# Fitting a minibinder to a STAS/SEC14 domain

A lysine stands among leucine, valine and phenylalanine side chains on a helical face of the target, a STAS/SEC14 domain-containing protein from Gilvibacter. An 84-residue minibinder is modelled against this face. All structures and binding effects here are inferred by computation, not observed in experiments.

Target sequence: MYFKESNYANQAIETLELPYATFYFLDNIIISEIAQGVTYSLEKAYPMIEMAKQIYGTDAEVGYISNRVHQYAVKPRDWMRFFKDNSCVKAVGLVSYTPVGLTNILFEKVFIPTSTKRFSSLDHAIAWTRSRIDPNPRLQQLIG

Starting binder: PLALLRRLLRRIRAVYRRYANTDDEDDQARYSRALIRLFERFGAVALAGPYTPEVVALLFETEDVIDAFAPLRRRHRRRRRARR

A model of the two together, with the target as the first chain:
Amino acid sequence: MYFKESNYANQAIETLELPYATFYFLDNIIISEIAQGVTYSLEKAYPMIEMAKQIYGTDAEVGYISNRVHQYAVKPRDWMRFFKDNSCVKAVGLVSYTPVGLTNILFEKVFIPTSTKRFSSLDHAIAWTRSRIDPNPRLQQLIG
Amino acid sequence: PLALLRRLLRRIRAVYRRYANTDDEDDQARYSRALIRLFERFGAVALAGPYTPEVVALLFETEDVIDAFAPLRRRHRRRRRARR
């Protein structure tokens, strides 16, 4: 299920659309939908990282959700590279819809250095991730 | 590929037990590296398919080991960093 089809679609405070991915920014949660056939890398994550800093500040704790509506490639060990400078990510939800996606997620989880859970439902992933991240009262006041 | 995946999972479980039961930092590092290599081999075999119900069941069993391993590995790495 695409994020736009979820029960949370109206909660995005910002959307970043790129040729290779769309990123939705909720209250301290980032949801990615990477395009079919992309080889995803740390360099491709930089625009999302910069926008997260603008929206949440550099000290915020955030959740990240990979909504894998399309098949794309990432090296499992690259998760350690992503976290080297992004320790603000305190929960990771990985949503897959296929057995191939399930297999890829299992071995990526080994390299994710924070709380991580696999889902087959985007709405369940959002709910779980939200429960792991303390709400930021100042940010909630700013975004309404 | 089912028989190979079953053999790999048996080794994963055996190495995990050694990892979980040692207080020696060098053994923790050694068993952790061995586990990660076994997870990678398991993944490579599984990705080649086919995905039968029996293979999918082994994926879930392997996930149980990964879910036990990851938080323990994080705890061990924090302890090593704190001692420096």

Each design is made from, and compared with, the best so far, called the baseline. Substitutions are always in the binder, and every residue named with a number of 77 or higher belongs to the target.

## 1. What does D67G do?

Asp67, on the binder's third helix, forms a salt bridge with the target's Lys109. Glycine here is predicted to diminish binding sharply, and the complex cannot be modelled reliably. Losing the charge pair is a likely cause, and glycine may also loosen the helix.

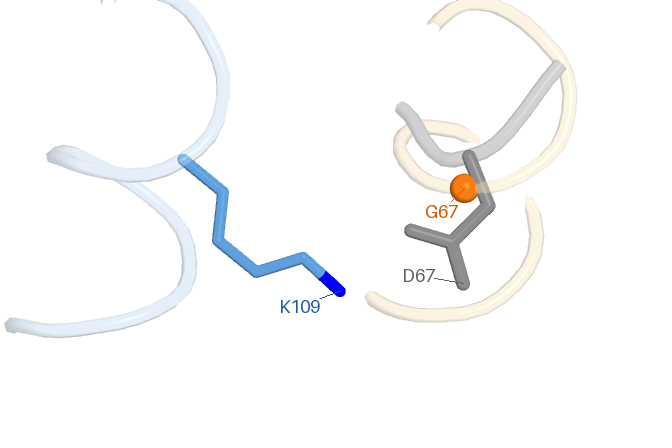
D67G near Lys109, with the old side chain gray, the new one orange and target residues blue. In every panel, a dashed line is a polar contact in that particular model; the text follows the consensus of the predictions, so the two can differ.

## 2. How does Y51T fare?

The binder's loop residue Tyr51 rests against Pro99, Val100 and Thr103, and hydrogen-bonds to Thr103. The substitution is predicted to diminish binding. Threonine keeps only Pro99, apparently too short to span the patch, although the binder's Leu59 now reaches Thr103.

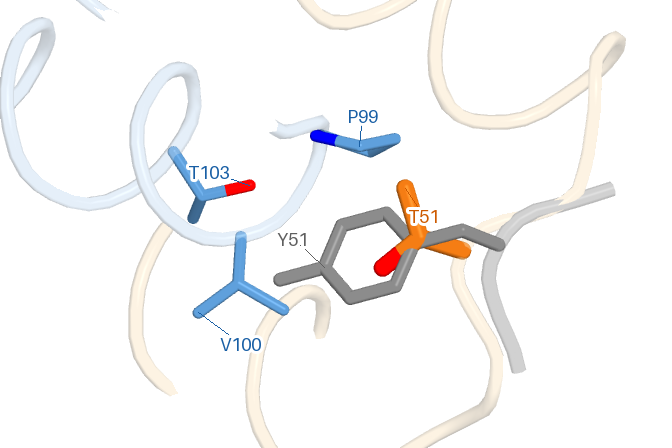
Y51T with the target's Pro99, Val100 and Thr103.

## 3. What follows from I66F?

Ile66, on the third helix, lies against the target's Leu106 and Val110. Predicted binding diminishes greatly. The ring meets Lys109 and Val110 instead, and the binder's Leu59 and Glu63 also lose Leu106 while Thr62 gains it. The extra bulk seems to shift the helix.

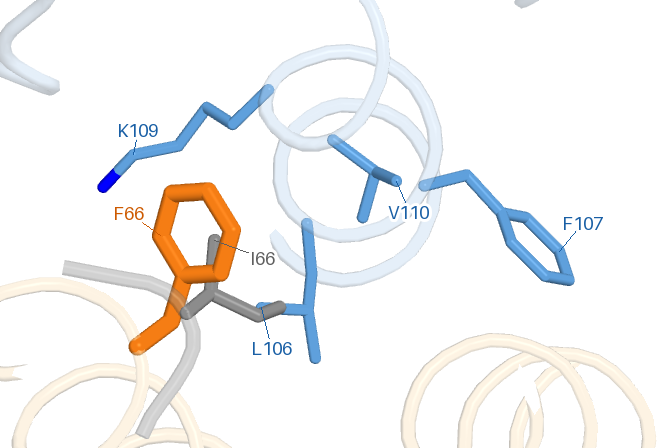
I66F with the target's Leu106, Phe107, Lys109 and Val110.

## 4. What is the effect of D67K?

This substitution reverses the charge of Asp67, the partner of the target's Lys109. It is expected to diminish binding severely and yields no dependable model of the complex. Like charges may repel, but both lysine and glycine remove the salt bridge, which suggests that the acid itself matters.

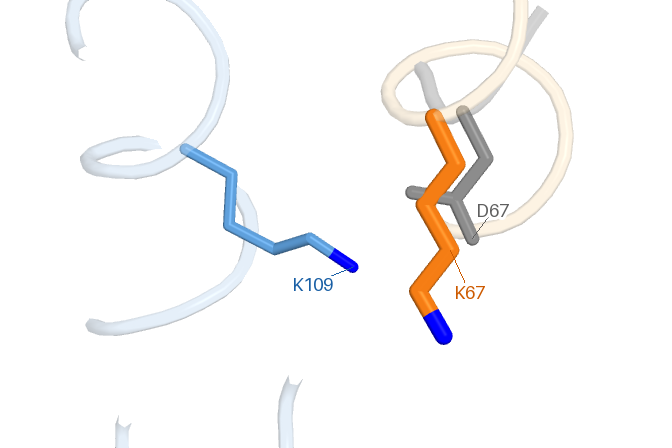
D67K near the target's Lys109, with the variant overlaid on the baseline's pose.

## 5. What happens with I36Q?

Ile36, on the binder's second helix, sits against the target's Phe111. With glutamine, computed binding diminishes. The new side chain only grazes Val110 and Phe111, probably because a polar amide suits this oily patch poorly.

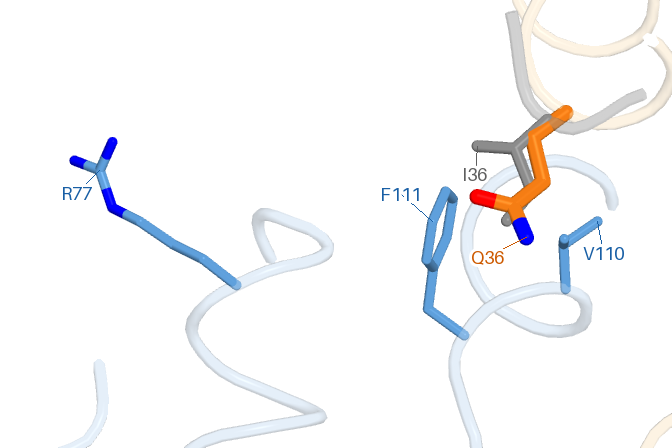
I36Q with the target's Arg77, Val110 and Phe111.

## 6. What does E40A change?

Glu40, also on the second helix, forms a salt bridge with the target's Arg77. Alanine is predicted to boost binding, and this design becomes the baseline. Ala40 contacts Phe107, and the binder's Val56 gains Pro99. Closer nonpolar contact and alanine's liking for helices may outweigh the lost bridge.

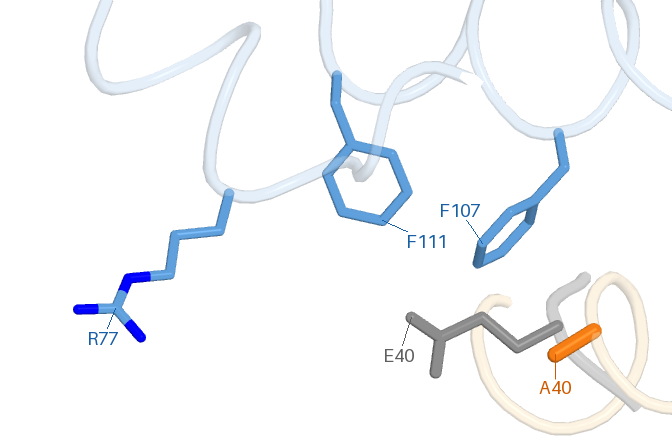
E40A with the target's Arg77, Phe107 and Phe111.

## 7. How does E63Q compare?

Glu63, on the third helix, leans on the target's Leu106 and Arg118 and forms salt bridges with Lys109 and Arg118. Glutamine is predicted to diminish binding drastically, leaving the binder's placement uncertain. The shape is nearly unchanged, so the missing charge is the likely cause.

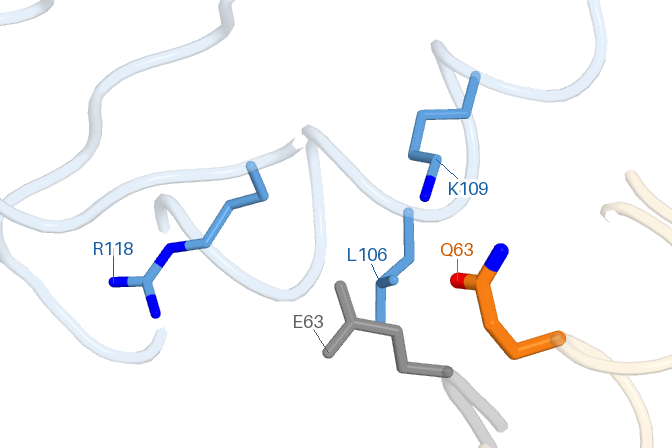
E63Q with the target's Leu106, Lys109 and Arg118.

## 8. What comes of G43T?

Gly43, on the second helix, only brushes the target's Thr103. The prediction is a boost in binding, so Thr43 joins Ala40 in the baseline. Threonine nestles against Thr103 and Phe107, plausibly filling space that glycine leaves empty.

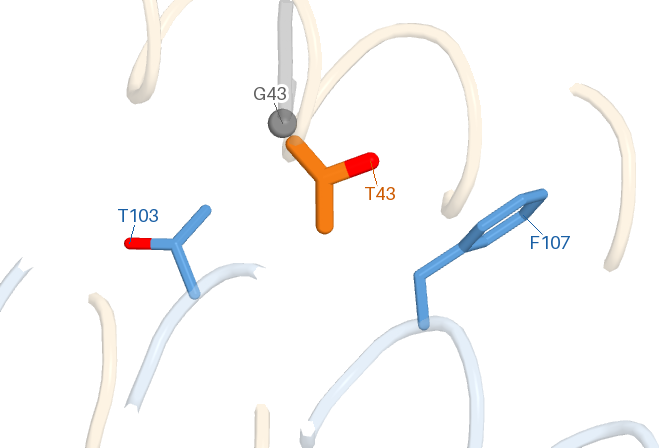
G43T with the target's Thr103 and Phe107.

## 9. And what of L47T?

One helical turn further along, Leu47 presses against the target's Thr103. Threonine at this position is predicted to diminish binding. It hardly reaches Thr103, suggesting that this spot needs a longer nonpolar side chain.

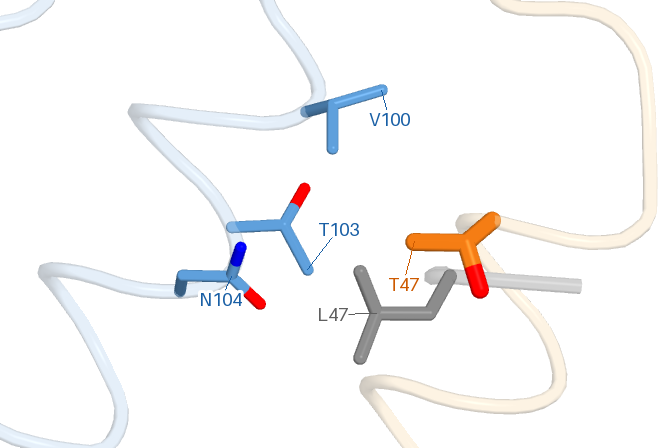
L47T with the target's Val100, Thr103 and Asn104.

## 10. What do I36D, L47M, I66F and F69Y do together?

In the baseline, Ile36 contacts the target's Val110 and Phe111, Leu47 meets Thr103, Ile66 covers Leu106 and Val110, and Phe69 skims Val110. Together the substitutions are expected to diminish binding greatly.

Asp36 loses Phe111, Met47 adds Phe107, Phe66 adds Lys109, and Tyr69 has no lasting contact. I66F is suspect from design 3, as is an acid in a nonpolar patch, but their shares cannot be separated.

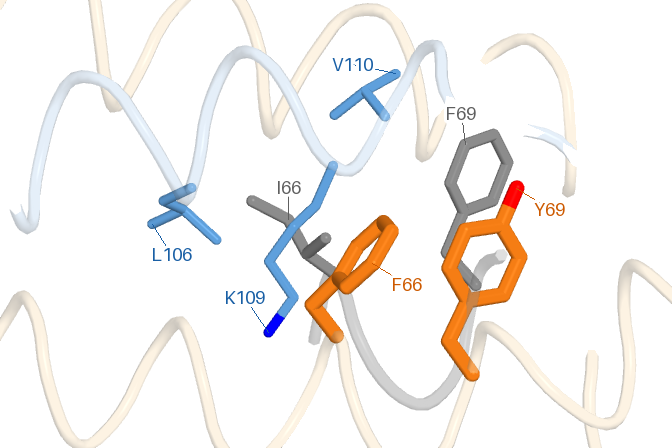
I66F and F69Y with the target's Leu106, Lys109 and Val110.

## 11. Where does I36V lead?

Valine is one carbon smaller than Ile36, which touches the target's Val110 and Phe111. Predicted binding is essentially unchanged, and the baseline stays. Val36 gives up Val110 but holds Phe111, so nonpolar contact with that ring may matter more than exact size.

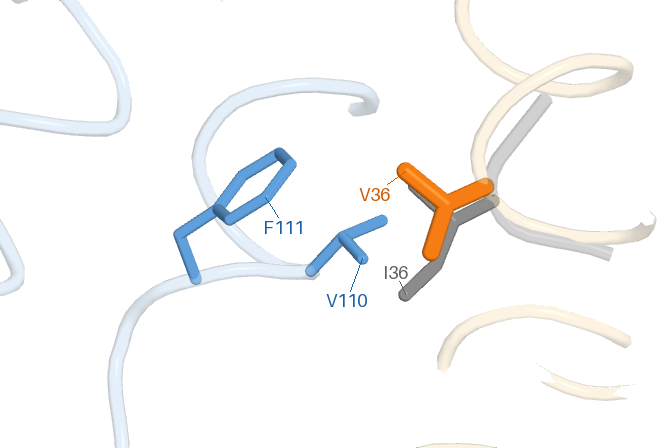
I36V with the target's Val110 and Phe111.

## 12. How do A40E, V56I, A70N and P71V combine?

Ala40 touches the target's Phe107. On the third helix, Val56 touches Pro99, while Ala70 and Pro71 have no regular target partner. The set is predicted to boost binding, and all four substitutions enter the baseline.

Glu40 restores the Arg77 bridge while keeping Phe107, which Ile36 now reaches too. Asn70 hydrogen-bonds to the backbone of Lys109, and Ile56 only skims Pro99. Val71 stays off the target, though replacing proline may steady the helix. No single substitution can be credited, including the return to glutamate.

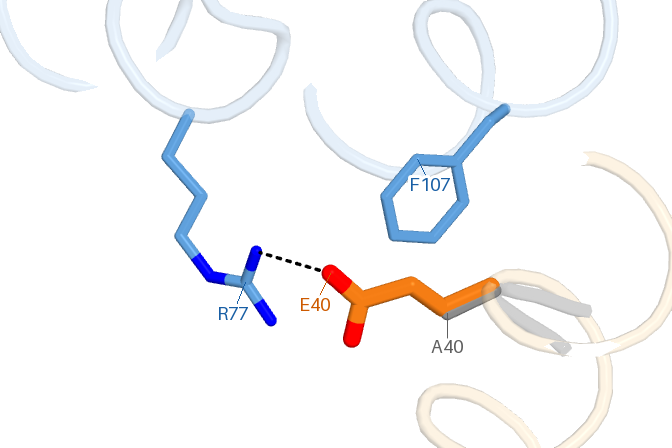
A40E with the target's Arg77 and Phe107.

## 13. What results from I66M?

Flexible methionine replaces the branched Ile66, which faces the target's Leu106 and Val110. Binding is predicted to diminish. Met66 keeps these partners and adds Lys109, but Leu59 and Glu63 lose Leu106, as with phenylalanine, and Ile36 loses Phe107. A longer side chain again seems to unsettle its neighbors.

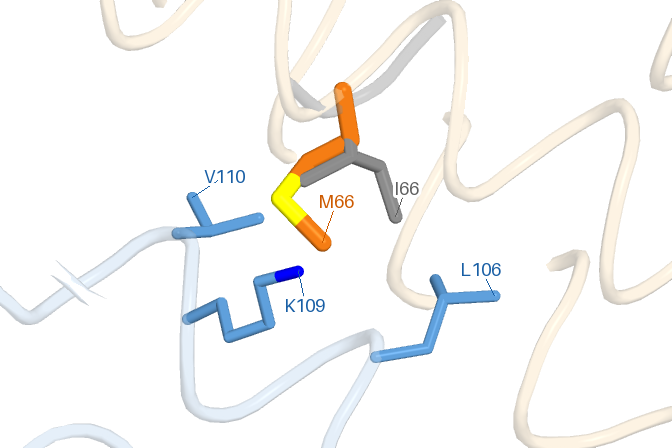
I66M with the target's Leu106, Lys109 and Val110.

## 14. What does E63L bring?

Leucine replaces Glu63, which touches the target's Leu106 and pairs with Lys109 and Arg118. This diminishes computed binding. Leu63 lies against Leu106 and Lys109 but makes no salt bridges, again pointing to charge. Nonpolar contact, including Phe42 and Thr62 newly meeting Leu106, may explain why the loss is milder than with glutamine.

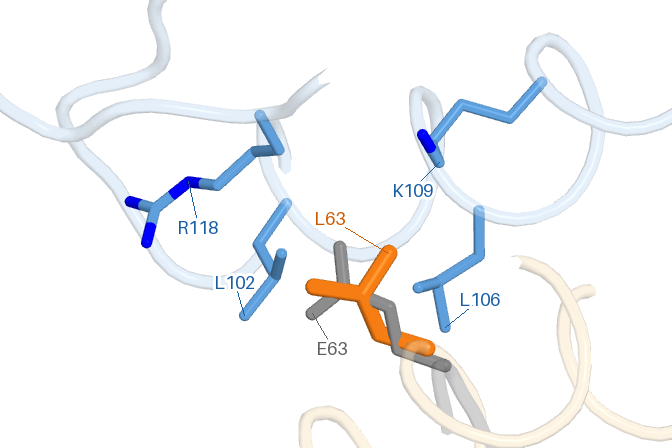
E63L with the target's Leu102, Leu106, Lys109 and Arg118.

## 15. How does F39L turn out?

Phe39, on the second helix, rests against the target's Phe107 and Val110. Leucine is predicted to leave binding about level, and the baseline keeps Phe39. Leu39 retains only Phe107, so an aromatic ring appears optional here.

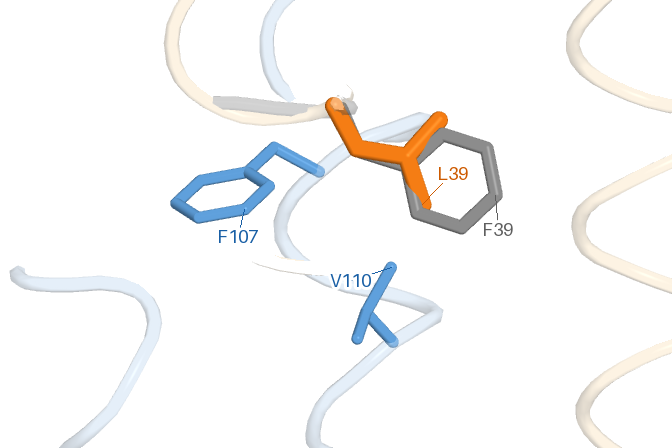
F39L with the target's Phe107 and Val110.

## 16. What happens with E40F, F60K, I66F and R74Y?

Glu40 engages the target's Arg77 and Phe107, Phe60 covers Leu102, and Ile66 meets Leu106 and Val110. Arg74 grazes the loop from Pro113 to Ser115. The combination is predicted to diminish binding steeply.

Phe40 loses Arg77 and spreads over Phe107, Val110 and Phe111, while Ile36 loses both target rings and Phe39 loses Phe107. Lys60 scarcely meets Leu102, Phe66 adds Lys109, and Tyr74 stays peripheral. Crowding is plausible, though only I66F has been tested alone.

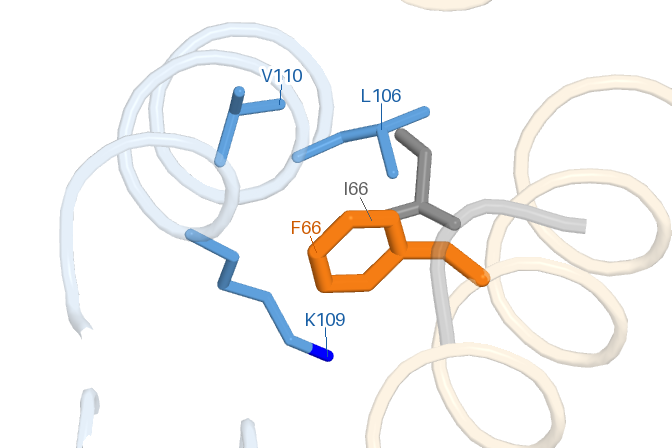
I66F with the target's Leu106, Lys109 and Val110.

## 17. What do T43F, A46Y, Y51W and E63D add up to?

Thr43 contacts the target's Thr103 and Phe107, and nearby Ala46 brushes Thr103. Tyr51 covers Pro99 and Val100 and hydrogen-bonds to Thr103, while Glu63 touches Leu106 and bridges to Lys109 and Arg118. Predicted binding diminishes heavily.

Phe43 adds Leu106 and Tyr46 settles against Thr103, but Trp51 lacks the hydrogen bond and the shorter Asp63 misses Arg118. Ile36 and Phe39 lose Phe107, and Leu59 loses Leu102. Added bulk and lost polar bonds may both contribute.

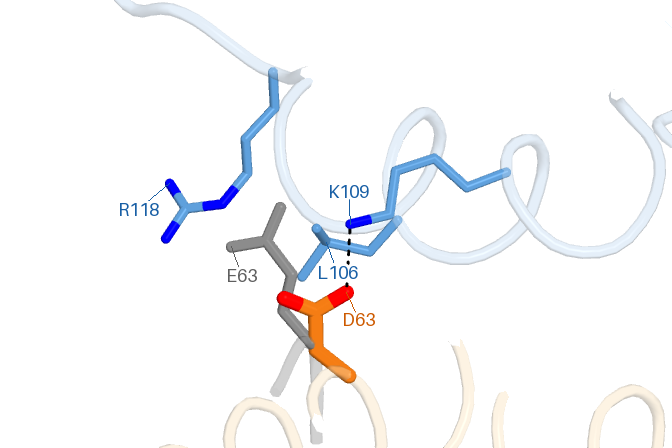
E63D with the target's Leu106, Lys109 and Arg118.

## What does this target want from a binder?

Design 12 is the best overall, with a confidently modelled interface and a large predicted boost in binding over the start. It carries G43T, V56I, A70N and P71V, with position 40 back at glutamate.

Final binder: PLALLRRLLRRIRAVYRRYANTDDEDDQARYSRALIRLFERFTAVALAGPYTPEVIALLFETEDVIDAFNVLRRRHRRRRRARR

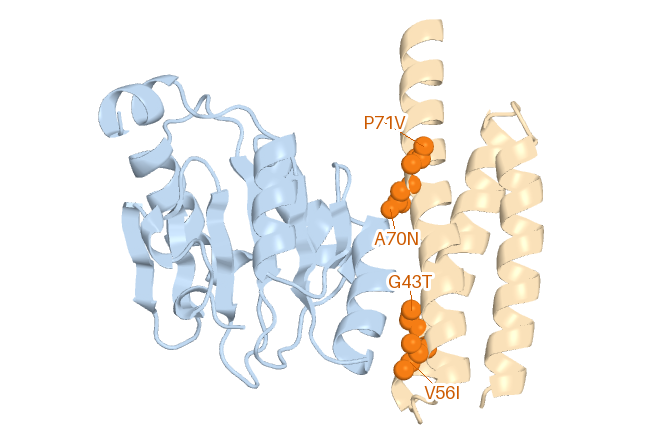
The final complex, with the target pale blue, the binder pale orange and side chains that differ from the start as orange spheres.

The predictions favor acids facing the target's basic pair: Glu63 for Lys109 and Arg118, and Asp67 for Lys109. The bridge from Glu40 to Arg77 appears less important. Asn70 and Arg73 hydrogen-bond to the backbone of Lys109 and Val110 respectively, though neither is tested alone.

Around these, the models favor closely fitted nonpolar side chains: isoleucine at binder position 66 for Leu106 and Val110, isoleucine or valine at 36 for Phe111, and phenylalanine or leucine at 39 for Phe107. Thr43 fills in beside Thr103 and Phe107, Leu47 and Tyr51 supply the reach to Thr103, and Leu59 and Phe60 cover Leu102.

They disfavor removing the charge at 63 or 67, polar side chains at 36, shortening 47 or 51 to threonine, and longer or bulkier residues at 66, where a new contact comes at the expense of those around it.